The target is the flagellar export chaperone FliS from Micrococcaceae.

Target sequence: MMNPALKRAQLNREAILSASPARLLTMLYDRLLVDLNRAEAAQLSGNWPAASENLVHAQSIIAELISSLNSDLWSGATQLHSLYAFSTQLLIDANIKRDPALTRQAITLMEPLRQTWHEAASAPAVPVVGGEHIG

Starting nanobody, numbered sequentially along the chain: DVQLQESGGGLVQAGGSLRLSCAASGSINSLLLMGWWRQAPGKEREFVARIFGGEGIFLADSVKGRFTISIDSAENTLALQMNRLKPEDTAVYYCFALALGAYWGQGTQVTVSS

In silico complex, binder last:
């Protein structure tokens, strides 16, 4: 019989290892959209320190997404990388120019992707040619 | 800018089929995501189907097993094959594309009569 402390360690390891790439992407995208919406709201109310804080955090999430993407040999990876790079520049410009329209533009680009990953995380048998899709 | 033009909508009896087509300006290979959304009278626009990265196919639960989405790179078009149509499929169907911008077509009406 396994002692309680060792069993708890095994259960924690299983929870970590069971996370799917699609589920991890949904968590990153959900936080990214929270950051972007908070940044837009802060910009519209003139709270520039809060806007900058959220835009910088959003940029760090995009950097994580780019890092995750570089390990993939997926046919859409080039287009997705370009979208991430473009979005990073949008957020830098939105912050420097204090321009909520650029933040809104980033939201418009990211929301369809967020929905895509939520659908992938909820579909256990997605018939995707060429294997699993990833972000 | 990407311009999208839908075609293939119309009136069809319940149980029938329609094939929607969406022509894109510029290379369809430069698009990260293409798909179809629909809007019924008095309702919000809802997701129907999308292709991500040219390969990842996603369908709304309400249309799985009845609708098929595909890209024809040679014709530079997106298609939605709709089979076993139901009156609740009645809506305006919009083509959508994502690249460095989000682009919508003008929509095509699908009406399913019982």
């Amino acid at each position: 019989m396994m002692n309680p402390a060792l069993k708890r360690a095994q259960l924690n390891r299983e929870a970590i290892l069971s996370a799917s790439p699609a589920r991890l992407l949904t968590m990153l995208y959900d936080r990214l959209l929270v950051d972007l919406n908070r940044a837009e709201a802060a910009q519209l109310s003139g709270n520039w320190p809060a806007a900058s804080e959220n835009l910088v955090h959003a940029q760090s999430i995009i950097a994580e997404l780019i890092s995750s993407l570089n390990s993939d040999l997926w046919s859409g990876a080039t287009q997705l990388h370009s979208l991430y790079a473009f979005s990073t520049q949008l957020l830098i410009d939105a912050n420097i120019k204090r321009d909520p329209a650029l933040t809104r533009q980033a939201i418009t680009l990211m929301e369809p992707l967020r929905q895509t990953w939520h659908e992938a995380a909820s579909a256990p048998a997605v018939p995707v040619v060429g294997g699993e899709h990833i972000g | 800018d990407v311009q999208l033009q839908e075609s293939g909508g119309g009136l069809v009896q319940a149980g029938g089929s329609l094939r929607l087509s969406c022509a894109a300006s510029g290379s369809i290979n430069s698009l990260l995501l293409m798909g179809w959304w629909r809007q019924a009278p008095g309702k919000e626009r809802e997701f129907v189907a999308r292709i991500f990265g040219g390969e990842g196919i996603f369908l709304a639960d309400s249309v799985k097993g009845r609708f098929t989405i595909s890209i024809d790179s040679a014709e530079n078009t997106l298609a939605l094959q709709m089979n076993r149509l139901k009156p609740e499929d009645t809506a305006v169907y919009y083509c959508f594309a994502l690249a460095l911008g989000a682009y919508w077509g003008q929509g095509t009406q699908v009406t399913v009569s019982s």

All structures and binding outcomes here come from computation, with no experiment behind them.

Where the first step changes the binder's serine 30 to threonine, leucine 33 to glutamine and leucine 98 to proline, predicted affinity falls sharply. In the starting design, Leu98 in CDR3 rests against target Leu83, Leu109 and Leu113, while the other two only graze FliS. The variant has no reliable pose, but proline could shrink that hydrophobic contact and distort the loop. The start remains the reference.

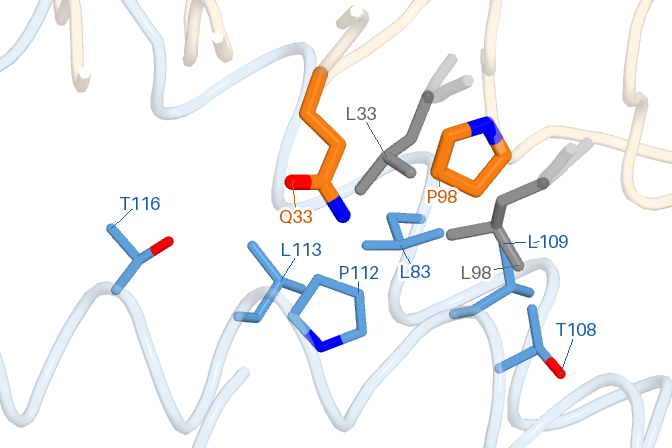
Leucine 98 to proline and leucine 33 to glutamine near target Leu83, Leu109 and Leu113, with old side chains gray, new ones orange and target residues blue. Each close-up shows one of several predicted models, with close polar atoms joined by dashes; the text counts only contacts that most of the models share.

It seems that changing glycine 53 to asparagine, glycine 56 to aspartate and phenylalanine 58 to tyrosine, all in CDR2, is unfavorable to predicted binding. Gly53 normally makes a backbone hydrogen bond to target Ser75, Phe58 covers target Thr116, Glu119 and Ala120, and Gly56 has no steady partner. The variant cannot be placed confidently, so the cause stays open and the reference stands.

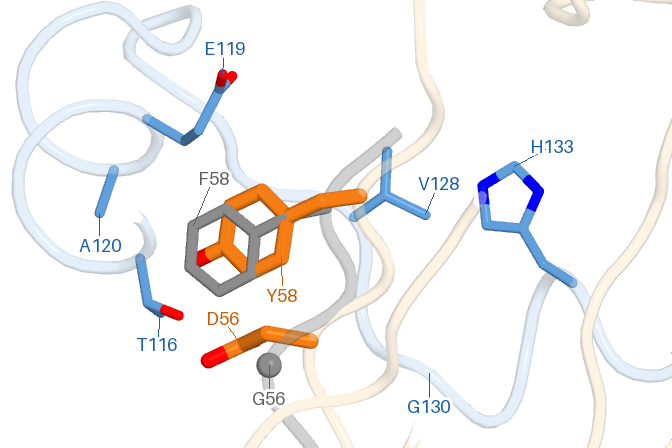
Phenylalanine 58 to tyrosine and glycine 56 to aspartate, with target Thr116, Glu119 and Ala120.

Following leucine 31 to phenylalanine and leucine 59 to lysine, the modelled complex is less stable. Neither leucine holds a steady contact with FliS and the new pose is uncertain, so contacts don't explain the loss. Both changes are dropped.

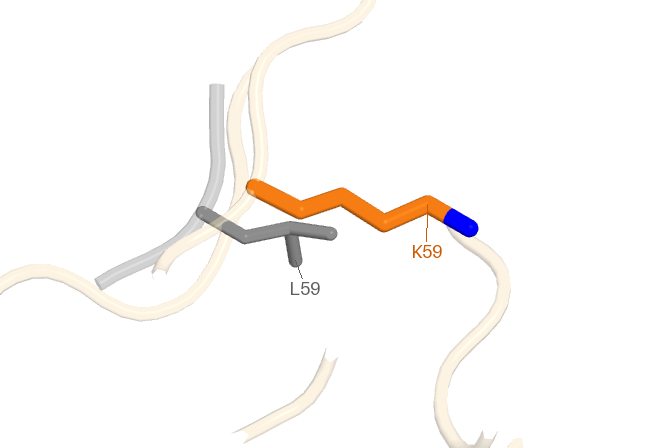
Leucine 59 to lysine, with no target residue close enough to draw.

With arginine 50 to asparagine and glycine 56 to serine in place, the binder is predicted to bind much better. Arg50 in CDR2 lies against target Gln115 and Thr116, hydrogen bonds to Thr116 and forms a salt bridge with Glu119. Asn50 keeps only the hydrogen bond, and Ser56 brushes target Trp74. The binder's Trp37 now reaches target Pro112 and Gln115, and its Leu100 takes over target Leu83 from Leu98. Perhaps the shorter side chain at 50 allows a closer fit, although the two changes aren't separated. This becomes the reference.

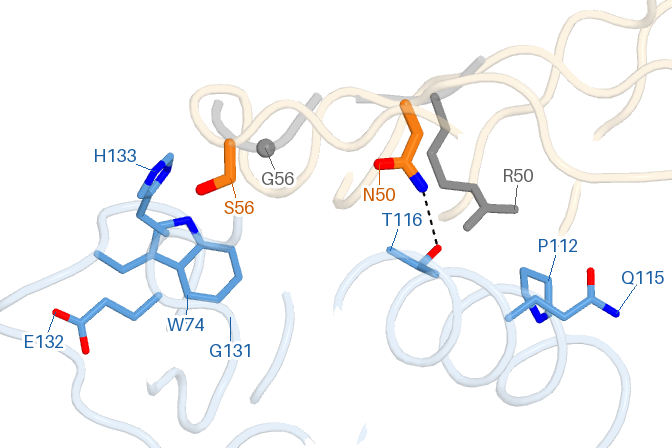
Arginine 50 to asparagine and glycine 56 to serine, with target Trp74, Pro112, Gln115 and Thr116.

Where serine 30 goes to aspartate and phenylalanine 58 to tyrosine, computed affinity drops steeply. Position 30 skims target Gln79 either way. Tyr58 retains target Thr116 and Ala120 but loses the Trp117 contact that Phe58 has in this reference. The added hydroxyl may fit poorly, or the new charge may be costly; neither is kept.

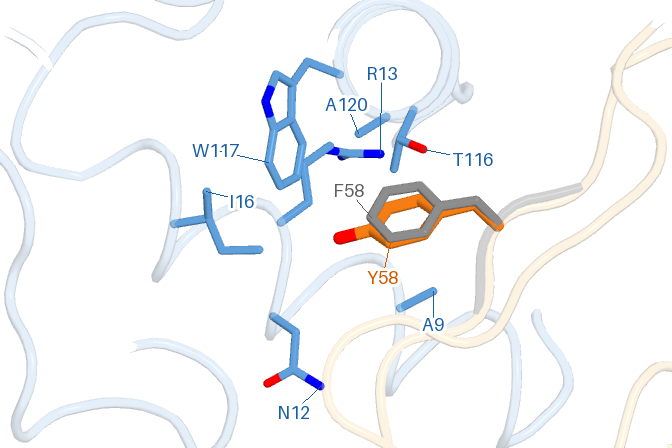
Phenylalanine 58 to tyrosine near target Thr116, Trp117 and Ala120, with the old binder laid onto the new pose.

The next step, leucine 33 to isoleucine, leucine 59 to lysine and alanine 99 to asparagine, appears favorable to binding in the model. Leu33 in CDR1 only grazes FliS, whereas Ile33 settles onto target Pro112 and Leu113, suggesting that its branched shape suits this nonpolar patch. Lys59 just reaches target Glu119, a compatible charge. Asn99 stays as marginal as alanine, and the binder's Trp37 leaves Pro112. All three carry forward in the new reference, with the credit undivided.

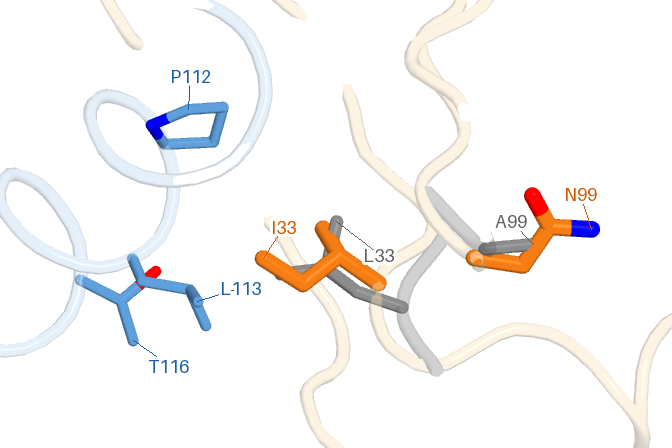
Leucine 33 to isoleucine and alanine 99 to asparagine, with target Pro112, Leu113 and Thr116.

Following leucine 98 to phenylalanine, leucine 100 to phenylalanine and glycine 101 to serine, the predicted complex is far less stable. In the reference, Leu98 meets target Leu109 and Leu113, Leu100 meets Ser82, Leu83 and Phe86, and Gly101 brushes Leu109. No dependable pose emerges, though two rigid rings could be too bulky against these helices. The reference keeps its leucines and glycine.

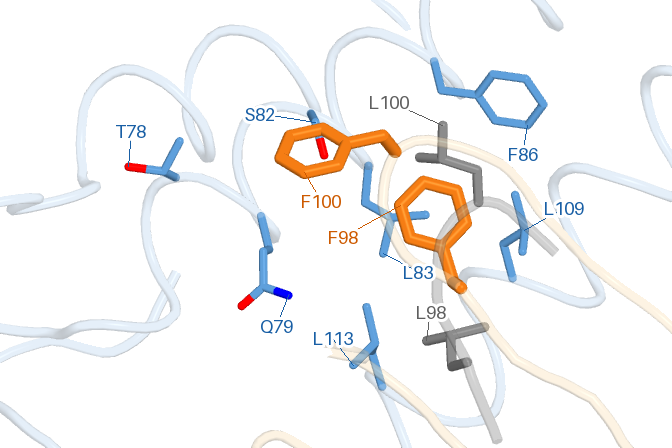
Leucines 98 and 100 to phenylalanine, with target Ser82, Leu83, Phe86, Leu109 and Leu113.

With phenylalanine 52 to methionine and glycine 53 to tryptophan, the binder is expected to bind much worse. Phe52 spans target Trp74, Leu113, Thr116 and Trp117, and methionine holds only Thr116 and Trp117. Trp53 trades the Ser75 hydrogen bond for one to the backbone of target Gly76, and lies across Trp74, Gly76, Gln79 and Leu80. Those new contacts apparently can't replace a ring nestled among tryptophans with a small neighbor. Both are discarded.

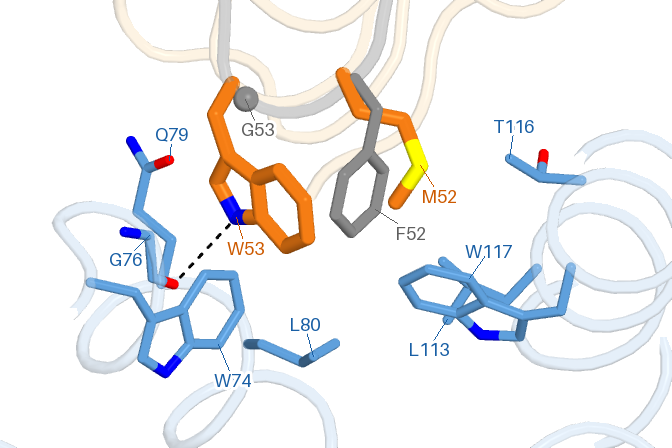
Glycine 53 to tryptophan and phenylalanine 52 to methionine near target Trp74, Gly76 and Trp117, with the old binder laid onto the new pose.

Where isoleucine 33 and glycine 53 both go to glutamine and phenylalanine 58 to aspartate, predicted affinity plunges. The pose is unresolved, but the changes put a polar group where Ile33 meets target Pro112 and Leu113, bulk beside target Ser75, and a negative charge near target Glu119. Any could hurt, and the reference is unchanged.

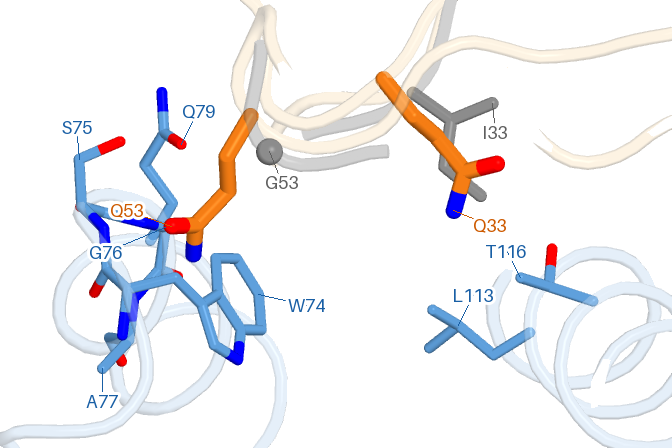
Glycine 53 and isoleucine 33 to glutamine near target Trp74, Ser75 and Leu113, with the variant laid onto the earlier design's pose.

Returning asparagine 50 to arginine and lysine 59 to leucine looks strongly unfavorable to computed binding. Arg50 hydrogen bonds to target Thr116 and restores the Glu119 salt bridge, but Leu59 has no steady contact, and the binder's Trp37 and Phe47 both lose target Gln115. The long arginine may disturb the framework's fit more than its salt bridge repays. Asn50 and Lys59 stay.

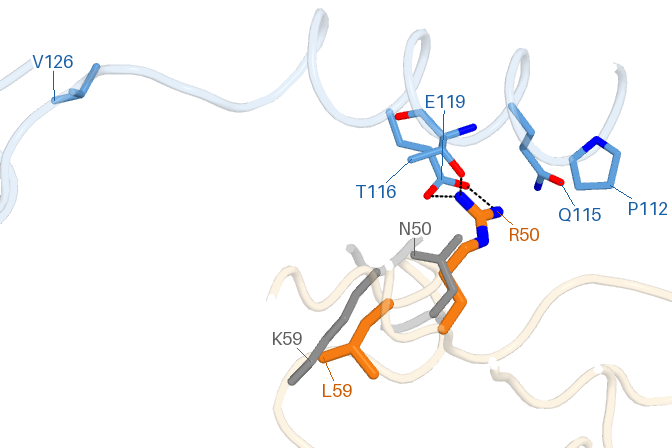
Asparagine 50 to arginine and lysine 59 to leucine, with target Gln115, Thr116 and Glu119.

Following leucine 31 to valine, asparagine 99 to valine and glycine 101 to proline, the modelled complex is much less stable. The original residues make only glancing contacts, Leu31 with target Gln79 and the others around target Leu109. Without a trustworthy pose, a proline-induced change in CDR3 shape is only a guess. None is retained.

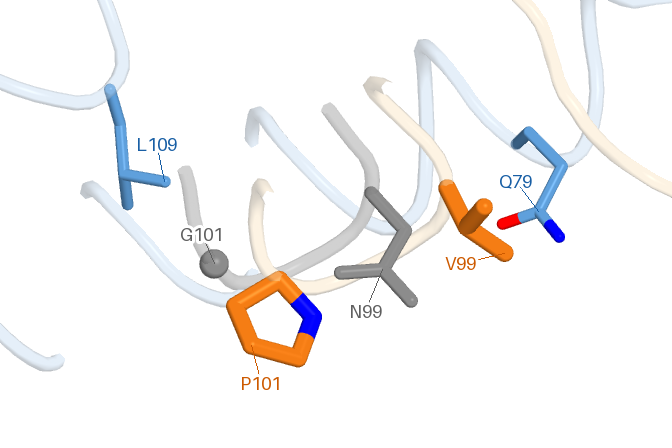
Asparagine 99 to valine and glycine 101 to proline, with target Gln79 and Leu109.

With asparagine 29 to serine, asparagine 50 to arginine and lysine 59 to leucine, the binder is predicted to bind far worse. Position 29 keeps its backbone hydrogen bond to target Gln79, and Leu98 gains target Pro112. Arg50 contacts target Gln115 and Thr116 with no salt bridge, Leu59 loses the touch on Glu119, and Trp37 and Phe47 again leave Gln115. The repeat points to the pair at 50 and 59, and the reference holds.

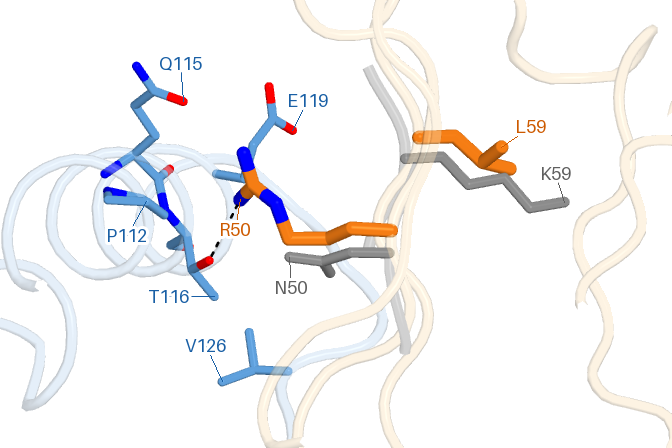
Asparagine 50 to arginine and lysine 59 to leucine, with target Pro112, Gln115, Thr116 and Glu119.

Where leucine 31 goes to tyrosine and asparagine 99 to histidine, expected affinity falls a long way. Position 31 still skims target Gln79, and 99 still skims target Leu83 and Leu109, so the contacts offer no explanation. Both changes are set aside.

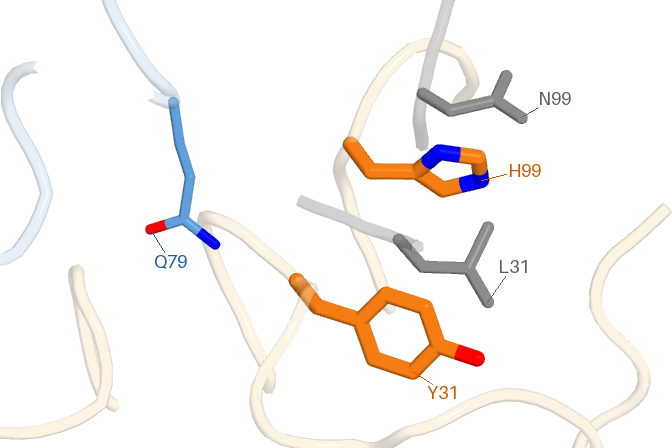
Asparagine 99 to histidine and leucine 31 to tyrosine, with target Gln79.

It seems that leucine 31 to phenylalanine, methionine 34 to leucine and phenylalanine 58 to isoleucine together favor predicted binding. Position 31 still only brushes target Gln79, and 34 has no steady contact before or after. Ile58 keeps target Glu119 but gives up Thr116 and Ala120, while the binder's Trp37 loses Gln115. Contacts don't account for this gain, and Phe31 also appeared in a weaker prediction earlier, so context may matter. This is the new reference.

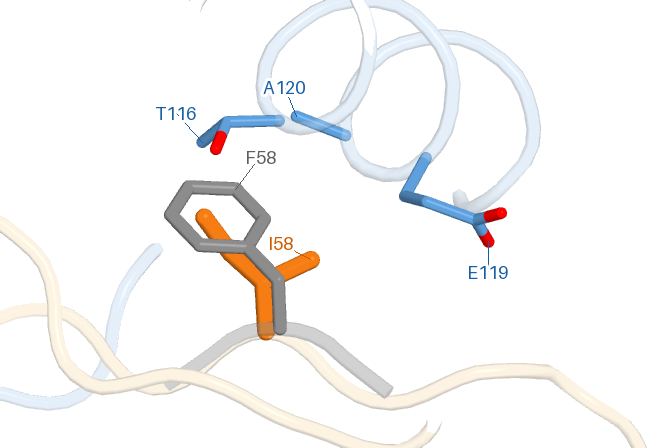
Phenylalanine 58 to isoleucine, with target Thr116, Glu119 and Ala120.

Following serine 30 to aspartate, glycine 53 to serine and glutamate 55 to alanine, the computed complex is less stable. Position 30 keeps the backbone hydrogen bond it now makes to target Gln79. Ser53 shifts from target Ser75 to Trp74 and the Gly76 backbone, and Ala55 loses glutamate's hydrogen bonds to Ser75. Ile33 also leaves target Pro112, though Trp37 regains Gln115. Releasing Ser75 is a plausible cause, and the changes are dropped.

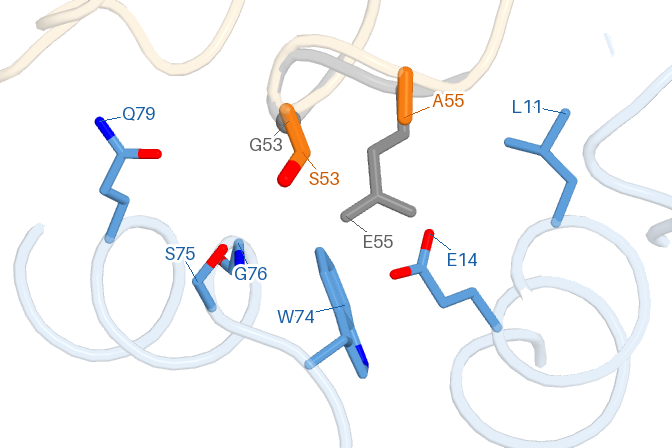
Glycine 53 to serine and glutamate 55 to alanine near target Trp74, Ser75 and Gly76, with the old binder laid onto the new pose.

The best design overall carries Phe31, Ile33, Leu34, Asn50, Ser56, Ile58, Lys59 and Asn99, and is predicted to bind far better than the start, with a confidently modelled interface.

Its sequence: DVQLQESGGGLVQAGGSLRLSCAASGSINSFLILGWWRQAPGKEREFVANIFGGESIIKADSVKGRFTISIDSAENTLALQMNRLKPEDTAVYYCFALNLGAYWGQGTQVTVSS

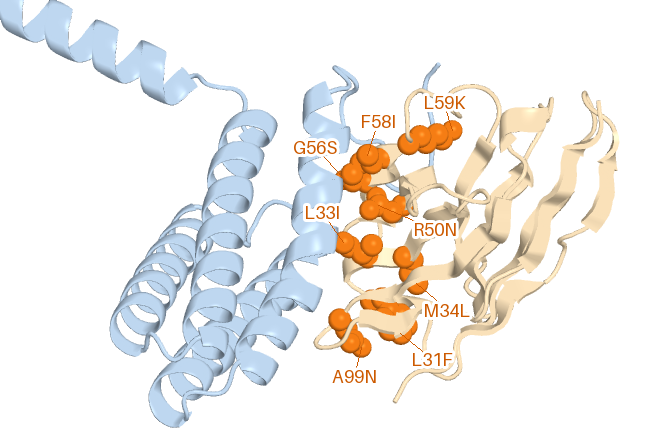
The whole final complex, with the target pale blue, the binder pale orange and side chains that differ from the start as orange spheres.

For FliS, the predictions favor nonpolar side chains fitted to its helices. The binder's Phe52 sits among target Trp74, Leu113, Thr116 and Trp117, with Ile33 and Phe96 on Pro112. Leucines at 32, 98 and 100 cover target Leu80, Leu109 and the Leu83–Phe86 patch respectively, while Phe47 and Ile58 lie against Glu119. Hydrogen bonds complete the fit: a short Asn50 to target Thr116, Gly53 and Glu55 to Ser75, and the Ser30 backbone to Gln79.

Because every change comes with others, the warnings are tentative. The predictions disfavor arginine at 50 paired with leucine at 59, even with a salt bridge, and any tested replacement of Gly53. They also argue against glutamine at 33, aspartate at 30, tyrosine or aspartate at 58, and prolines or extra aromatic bulk at CDR3 positions 98 to 101.